Interviewer: The target is a restriction endonuclease type IV Mrr domain-containing protein from Microbacteriaceae, possibly just one domain of it.

Target sequence: MNADTIVHTLDTAQLTYVTEDDLQAEILTALAEAGVEARREVRLSDDRSRIDLMAGRVGIEVKTDGGWADVIRQLTRYANCAEIDELVLVTTRTRHHHLPAVLGGKPVHLVSLIGGAL

Starting nanobody, numbered sequentially along the chain: DVQLQESGGGLVQAGGSLRLSCAASGSNFRKILVGWWRQAPGKEREFVARITNRKRIKLADSVKGRFTISIDSAENTLALQMNRLKPEDTAVYYCFAADDTVYWGQGTQVTVSS

In silico complex, binder last:
């Protein structure tokens, strides 16, 4: 399982949503359509973090709001967990688009859903 | 843990109709995303339709205009109305529910003869 498959799947899925919770459910089903099993609301090994979705060793975080610096701090915290090999940020906000390609030594990928809301 | 059971499959002539049902225990269909997939012999599993608690519906292009998906909230059942069936619709149809992960039913066979 790698993040490229996940990014491609989500870029082409034409996701629809009203809330962040809706978006997570749409992501879960889009991944399942592509044969990628994922789980929601996964507690990480640092005993304090909970990431929105995990597909194998790829962590997926969904943001419909929030500041860039806060998102970076959160993703860096996740990247430091041993079960994470790569991260994907799914965002509805352009302010998240200047995401570093690596955090905590691990690849970080972006999926932008600008204009996908109902 | 969510358990799903499909019913309503069978043999039908091309041009005919069938209605599939899916009953659930362990989750409320009104609160989660639910839908249908199918798998024909020798082919990969294929998305058919899904619906959310806010009645947002997505259908595969191959079934738009022919299939309708709905939830009976009082009975906690999911339905798929299949009209103008074609031999290409022959497959095992699976109910699915997206809760903490995706749960699948055991499947029901639909066979469309020409």
């Amino acid at each position: 399982m790698n993040a490229d498959t996940i990014v491609h799947t989500l870029d082409t899925a034409q996701l629809t949503y009203v809330t962040e919770d809706d978006l997570q459910a749409e992501i879960l089903t889009a991944l399942a359509e592509a044969g990628v099993e994922a789980r929601r609301e996964v507690r990480l090994s640092d005993d304090r973090s909970r990431i929105d979705l995990m597909a194998g060793r790829v962590g997926i975080e969904v943001k419909t709001d929030g500041g860039w610096a806060d998102v970076i701090r959160q993703l860096t915290r996740y990247a430091n967990c041993a079960e994470i090999d790569e991260l994907v940020l799914v965002t509805t906000r352009t302010r998240h688009h200047h995401l570093p390609a690596v955090l905590g030594g691990k690849p970080v990928h972006l999926v932008s859903l600008i204009g996908g809301a109902l | 843990d969510v358990q799903l059971q499909e019913s309503g499959g069978g043999l039908v002539q091309a041009g005919g109709s069938l209605r599939l049902s899916c009953a659930a225990s362990g989750s409320n269909f009104r609160k989660i995303l639910v839908g249908w997939w199918r798998q024909a012999p020798g082919k990969e599993r294929e998305f058919v339709a899904r619906i959310t608690n806010r009645k947002r519906i997505k259908l595969a292009d191959s079934v738009k205009g022919r299939f309708t998906i709905s939830i009976d909230s009082a009975e906690n059942t999911l339905a798929l109305q299949m009209n103008r069936l074609k031999p290409e619709d022959t497959a095992v149809y699976y109910c699915f529910a997206a809760d903490d992960t995706v749960y699948w039913g055991q499947g029901t066979q639909v066979t469309v003869s020409s």

Designer: All structures and binding effects here are a model's predictions, presumably reasonable guesses, and none is measured.

Interviewer: Would you expect R50->I with R56->V, both in the binder's CDR2, to help it engage the target?

Designer: No, they should hinder engagement severely. In the parent, our best design so far, R50 forms a salt bridge with target E26, and R56 rests against target L118. The variant cannot be placed reliably. Losing positive charge near an acidic surface may matter, but neither swap can be blamed individually.

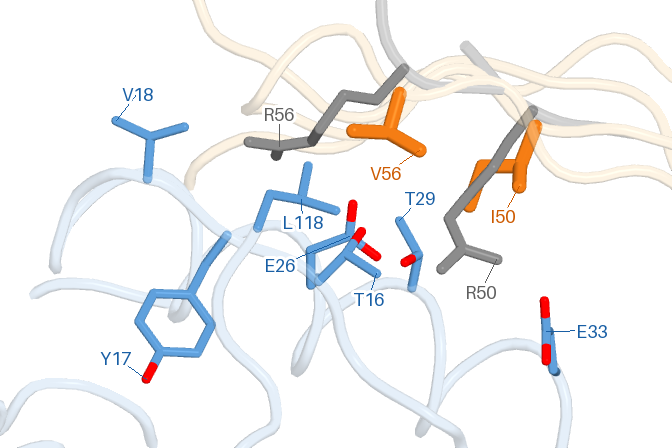
R50->I and R56->V laid onto the parent's pose near target E26 and L118, with old side chains gray, new ones orange and target residues blue. In every panel, a dashed line is a polar contact in that particular model; the discussion ignores those that don't recur across predictions.

Interviewer: How does R50->H alone compare with the parent?

Designer: It probably matches it. Histidine still touches target E26 without the salt bridge, and binder N53 gains a hydrogen bond to target D21. That bridge seems dispensable, at least with histidine in its place.

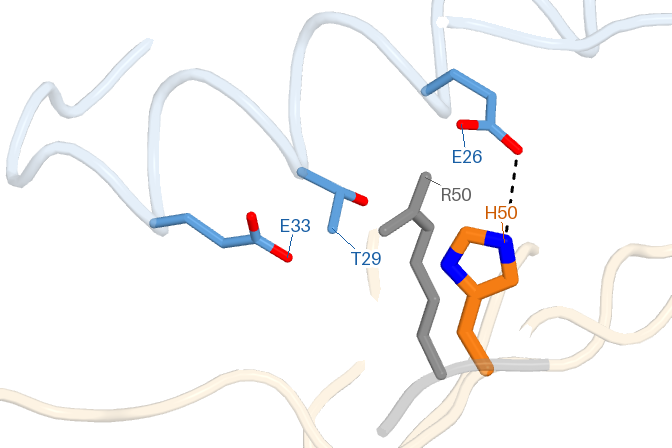
R50->H beside target E26, T29 and E33.

Interviewer: What's L33->F, in the binder's CDR1, likely to do to binding?

Designer: Likely nothing. Both side chains lie against A25 and E26 on a target helix, so the ring apparently fits without adding anything.

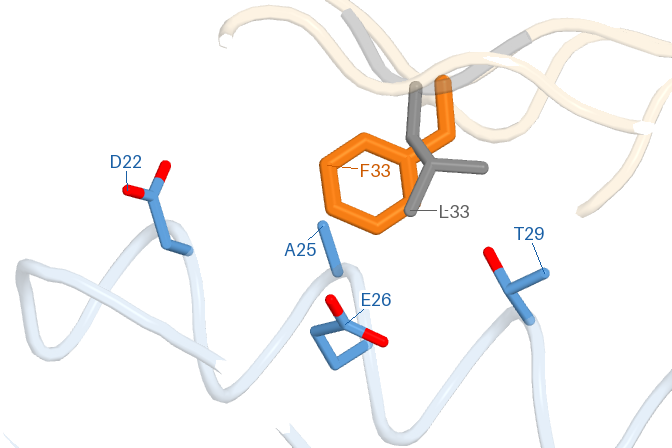
L33->F beside target A25 and E26.

Interviewer: Predict which way T101->I, in the binder's CDR3, shifts affinity.

Designer: Upward; affinity likely rises. Threonine hydrogen-bonds to the backbone of target A38 and leans on target R39. Isoleucine gives up the bond but keeps the R39 contact, where a nonpolar branch may better suit arginine's hydrocarbon stem. This becomes the parent.

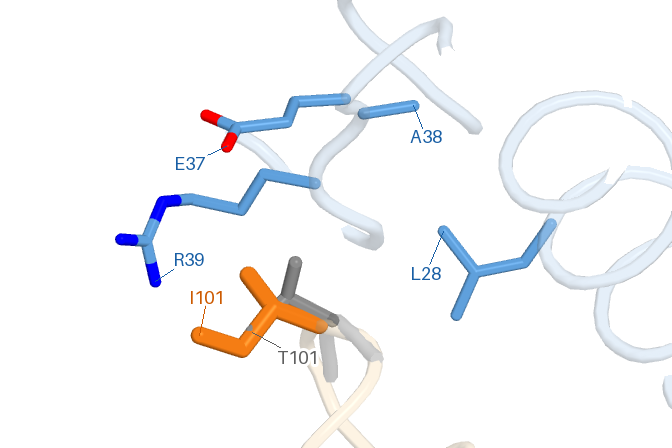
T101->I beside target A38 and R39.

Interviewer: True or false: V102->F, next along CDR3, would outperform the parent.

Designer: False, it is predicted to underperform badly. Valine nestles against target L28 and A32, whereas the phenylalanine variant has no dependable placement. I suspect the space against that helix is too tight for a ring.

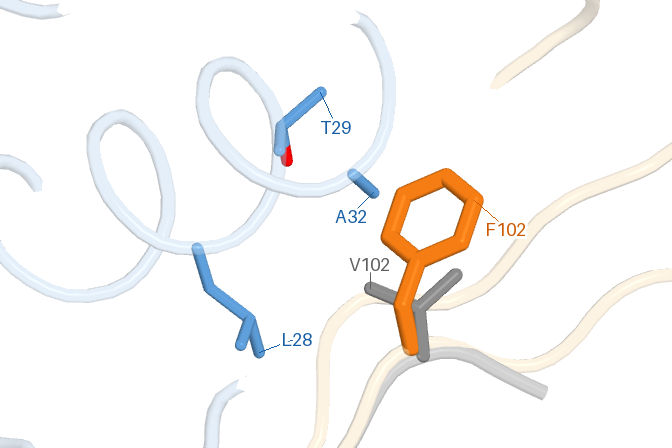
V102->F beside target L28, T29 and A32.

Interviewer: Should A98->P, also in CDR3, help engagement?

Designer: No, predicted engagement seems unaffected. Alanine grazes target L28 and T29, while proline sits more fully against L28. Elsewhere, binder I32 gains contact with target D22 and A25 as binder L33 loses A25, and binder R50 and R56 shift their contacts too. The gains and losses may cancel.

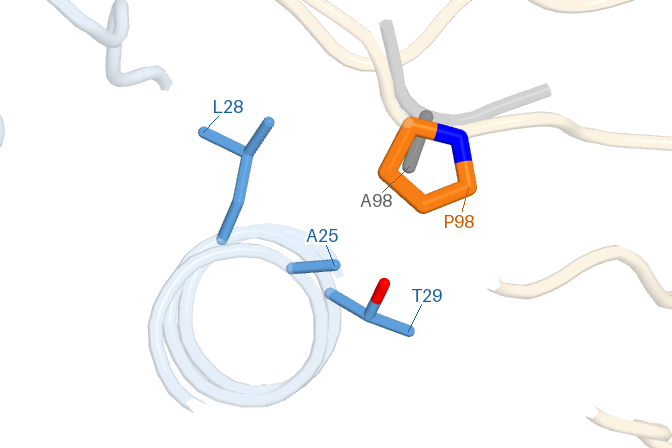
A98->P beside target A25, L28 and T29.

Interviewer: Evaluate the CDR3 charge reversal D100->K against the parent.

Designer: It probably performs about the same. The salt bridge to target R39 disappears, the backbone hydrogen bond with target R40 stays, and lysine lies along target E41. Binder R50 also trades a hydrogen bond to target T16 for a salt bridge with target E33. Negative charge seems unnecessary at binder position 100.

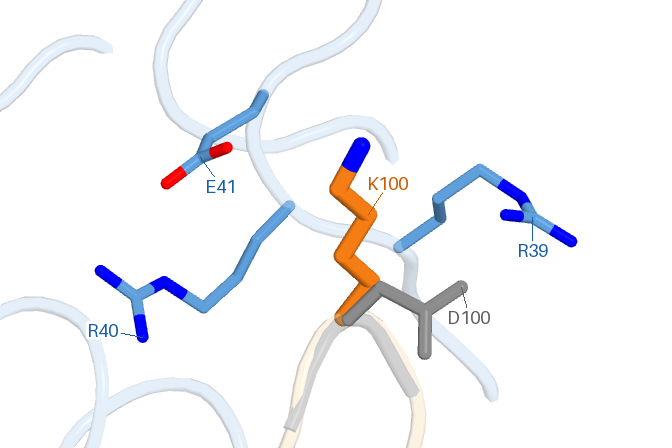
D100->K beside target R39, R40 and E41.

Interviewer: What's the binder swap I101->F likely to do to binding?

Designer: Likely diminish it. Phenylalanine keeps the contact with target R39 and also reaches target E37, so touching more is no guarantee. A flat ring may fit this spot less well than a compact branch.

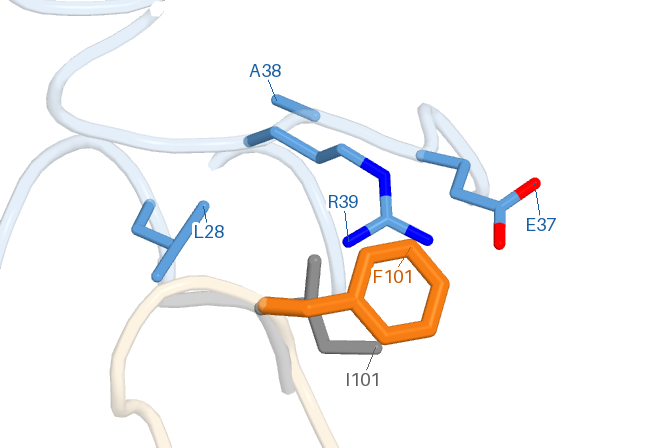
I101->F beside target E37 and R39.

Interviewer: Which way does affinity move with R50->D plus R56->I in CDR2?

Designer: Downward; it likely drops sharply. In the parent, binder R50 hydrogen-bonds to target T16 and pairs with target E26, while binder R56 touches target V18. The variant finds no convincing position. Aspartate could repel E26, though again both arginines go at once, so the cause is unresolved.

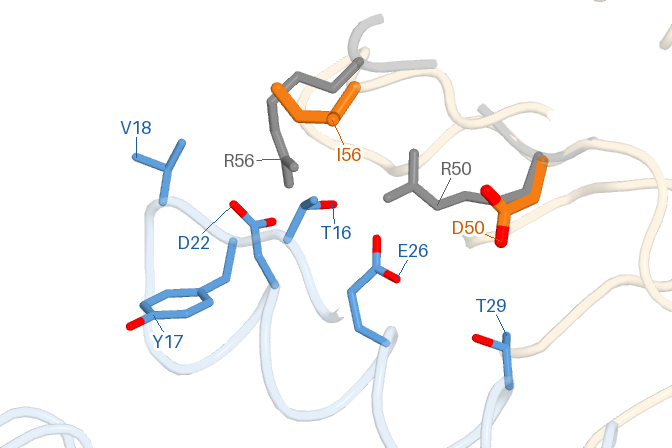
R50->D and R56->I laid onto the parent's pose near target T16, V18 and E26.

Interviewer: True or false: the binder's V102->I would beat the parent.

Designer: False, it is expected to underperform. Isoleucine retains target L28 and A32 and adds T29. Taken with the phenylalanine result, this suggests that even one extra carbon crowds the site.

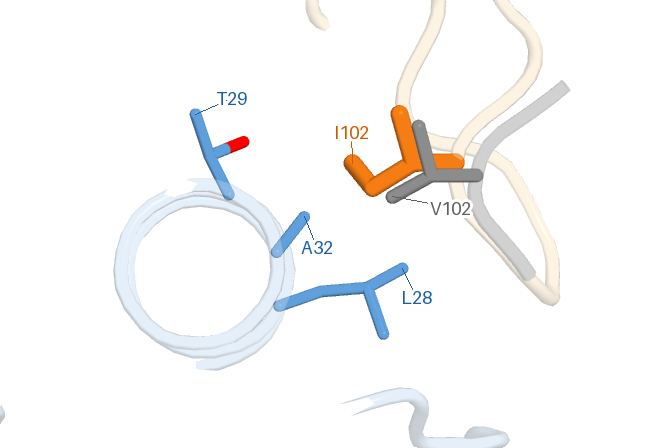
V102->I beside target L28, T29 and A32.

Interviewer: Would you expect K58->L, in CDR2, to help the binder engage?

Designer: No, it should make little difference. Lysine hydrogen-bonds to the backbone of target Q14, which leucine only brushes. Binder R50 leaves target T16 and bonds to Q14's backbone instead, perhaps compensating.

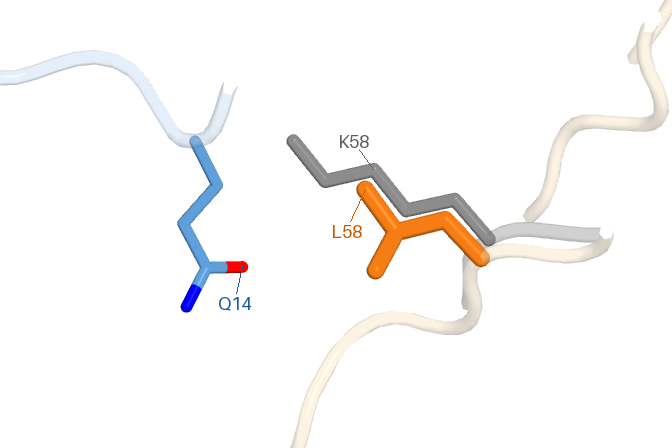
K58->L beside target Q14.

Interviewer: How does L33->R, in CDR1, measure up to the parent?

Designer: It probably underperforms. Leucine covers target A25, E26 and T29. Arginine loses T29 but gains a salt bridge with E26 and a hydrogen bond to the backbone of target D22. Since phenylalanine is tolerated, I infer that this patch prefers nonpolar cover, and the new bonds may not repay the cost of stripping water from a charge.

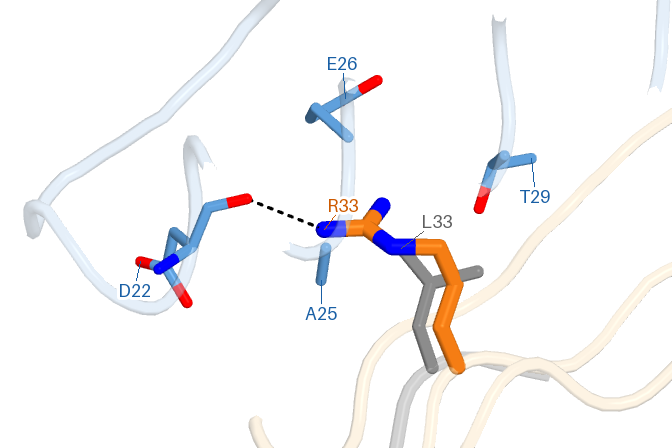
L33->R beside target D22, A25, E26 and T29.

Interviewer: What's D100->L, in CDR3, likely to do to binding?

Designer: Likely enhance it. Like lysine, leucine gives up the salt bridge to target R39 and keeps the backbone bond with target R40. It lies against both R40 and E41, plausibly covering their hydrocarbon stems without bringing a charge of its own. It joins I101 in the new parent.

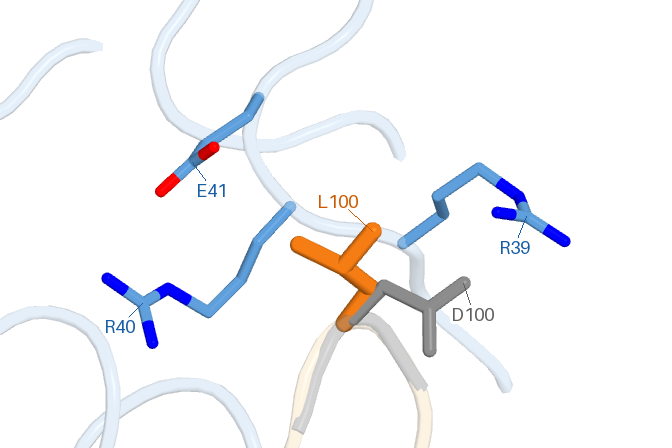
D100->L beside target R39, R40 and E41.

Interviewer: Predict how R56->G, in CDR2, shifts affinity.

Designer: Downward; affinity likely falls. In this parent, binder R56 hydrogen-bonds to target T16, lies across Y17 and V18, and forms salt bridges with D22 and E26. Glycine keeps no lasting hold on the target. Changed alone this time, the arginine appears to contribute, though glycine may also loosen the loop.

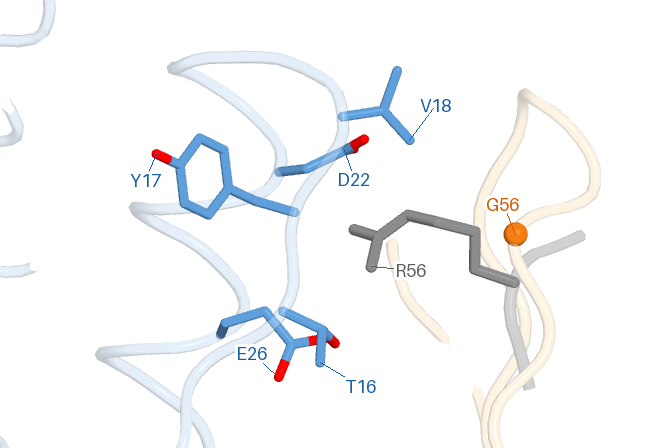
R56->G beside target T16, Y17, V18, D22 and E26.

Interviewer: True or false: N53->S, in the same loop, would outperform the parent.

Designer: False, the two would probably tie. Either small polar side chain only skims target D22, so little seems to be at stake.

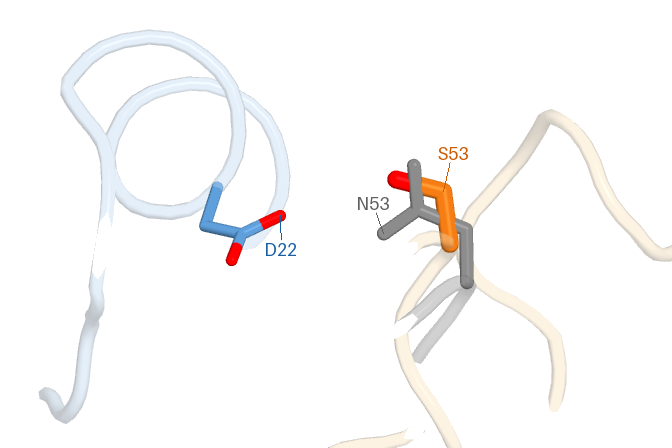
N53->S beside target D22.

Interviewer: Do you expect R30->P, in CDR1, to help engagement?

Designer: No, it should hinder it. Neither residue touches the target consistently, and binder D99 even gains a backbone hydrogen bond to target R40. The contacts don't explain the result; proline might restrict the loop's shape.

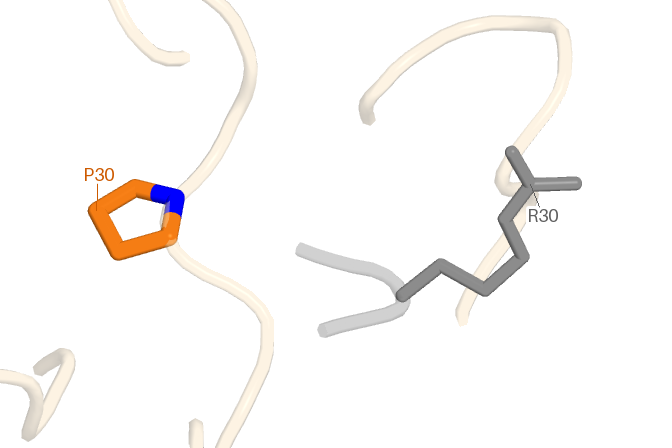
R30->P with the old binder laid onto the new pose, and no target residue near enough to draw.

Interviewer: Evaluate I101->Y, in CDR3, against the parent.

Designer: It probably falls short. Tyrosine touches target R39 just as isoleucine does, so the contacts alone give no reason. With phenylalanine also worse, aromatic bulk seems poorly suited here.

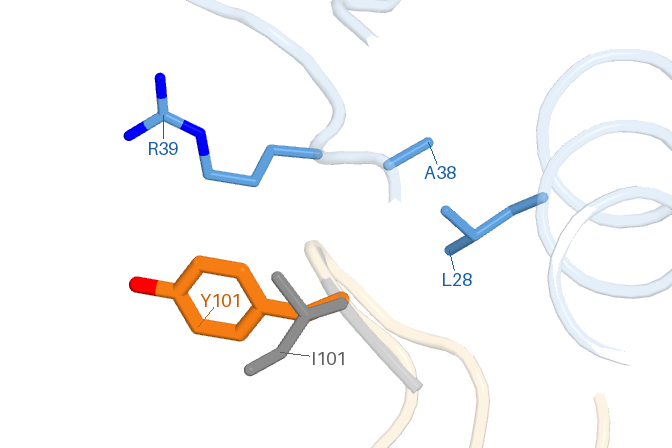
I101->Y beside target L28, A38 and R39.

Interviewer: What are T52->N and R54->L, together in CDR2, likely to do to binding?

Designer: Likely enhance it greatly. Binder T52 only grazes target E26. Binder R54, which has a salt bridge to target D22 in the starting design, merely skims T19 and D22 in this parent. Now N52 hydrogen-bonds to D22, and L54 settles against target V18 and D22. A short polar partner for the acid and a nonpolar one for the valine may complement each other, but the credit can't be divided. Both swaps are kept.

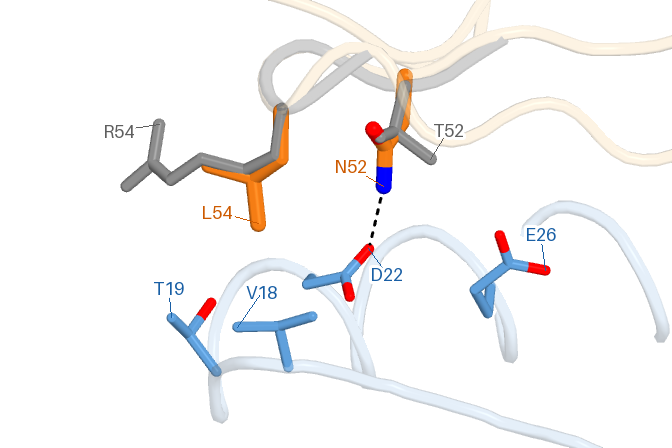
T52->N and R54->L beside target V18, T19, D22 and E26.

Interviewer: Which design comes out best overall?

Designer: The one carrying T52->N, R54->L, D100->L and T101->I. It is predicted to bind far better than the start, with a confidently modelled interface.

Its sequence: DVQLQESGGGLVQAGGSLRLSCAASGSNFRKILVGWWRQAPGKEREFVARINNLKRIKLADSVKGRFTISIDSAENTLALQMNRLKPEDTAVYYCFAADLIVYWGQGTQVTVSS

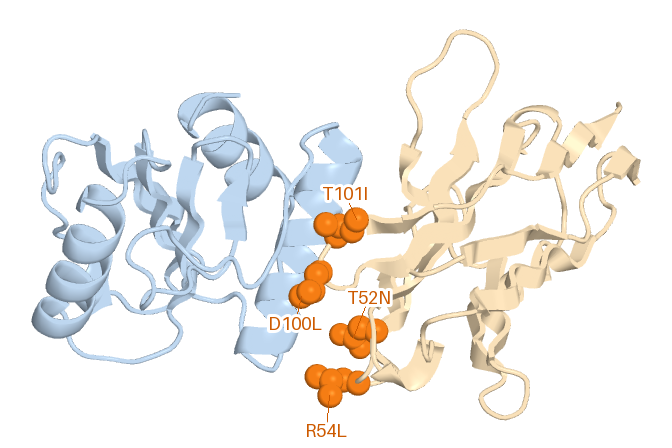
The whole final complex, with the target pale blue, the binder pale orange and side chains that differ from the start as orange spheres.

Interviewer: So what does this target want from a binder?

Designer: The predictions favor nonpolar cover along the target's helix. Binder L33 lies over A25, E26 and T29, with phenylalanine also acceptable, and binder V102 fits against L28 and A32. Binder F96 touches T29, and framework residues W37, R45 and F47 engage the helix's end at A32 and E33, though these positions are untested.

Along the target's R39 to E41 stretch, they favor branched nonpolar side chains, binder L100 and I101, with the backbone bond to R40 preserved. Around target V18, D22 and E26, they favor a mixture: binder N52 and L54 as a pair, the long, positive R56, and arginine or histidine at position 50.

They disfavor replacing binder R50 and R56 together, glycine at 56, arginine at 33, proline at 30, aromatic rings at 101 and enlarging V102. In these models, fit seems a better guide than simply adding contacts or salt bridges.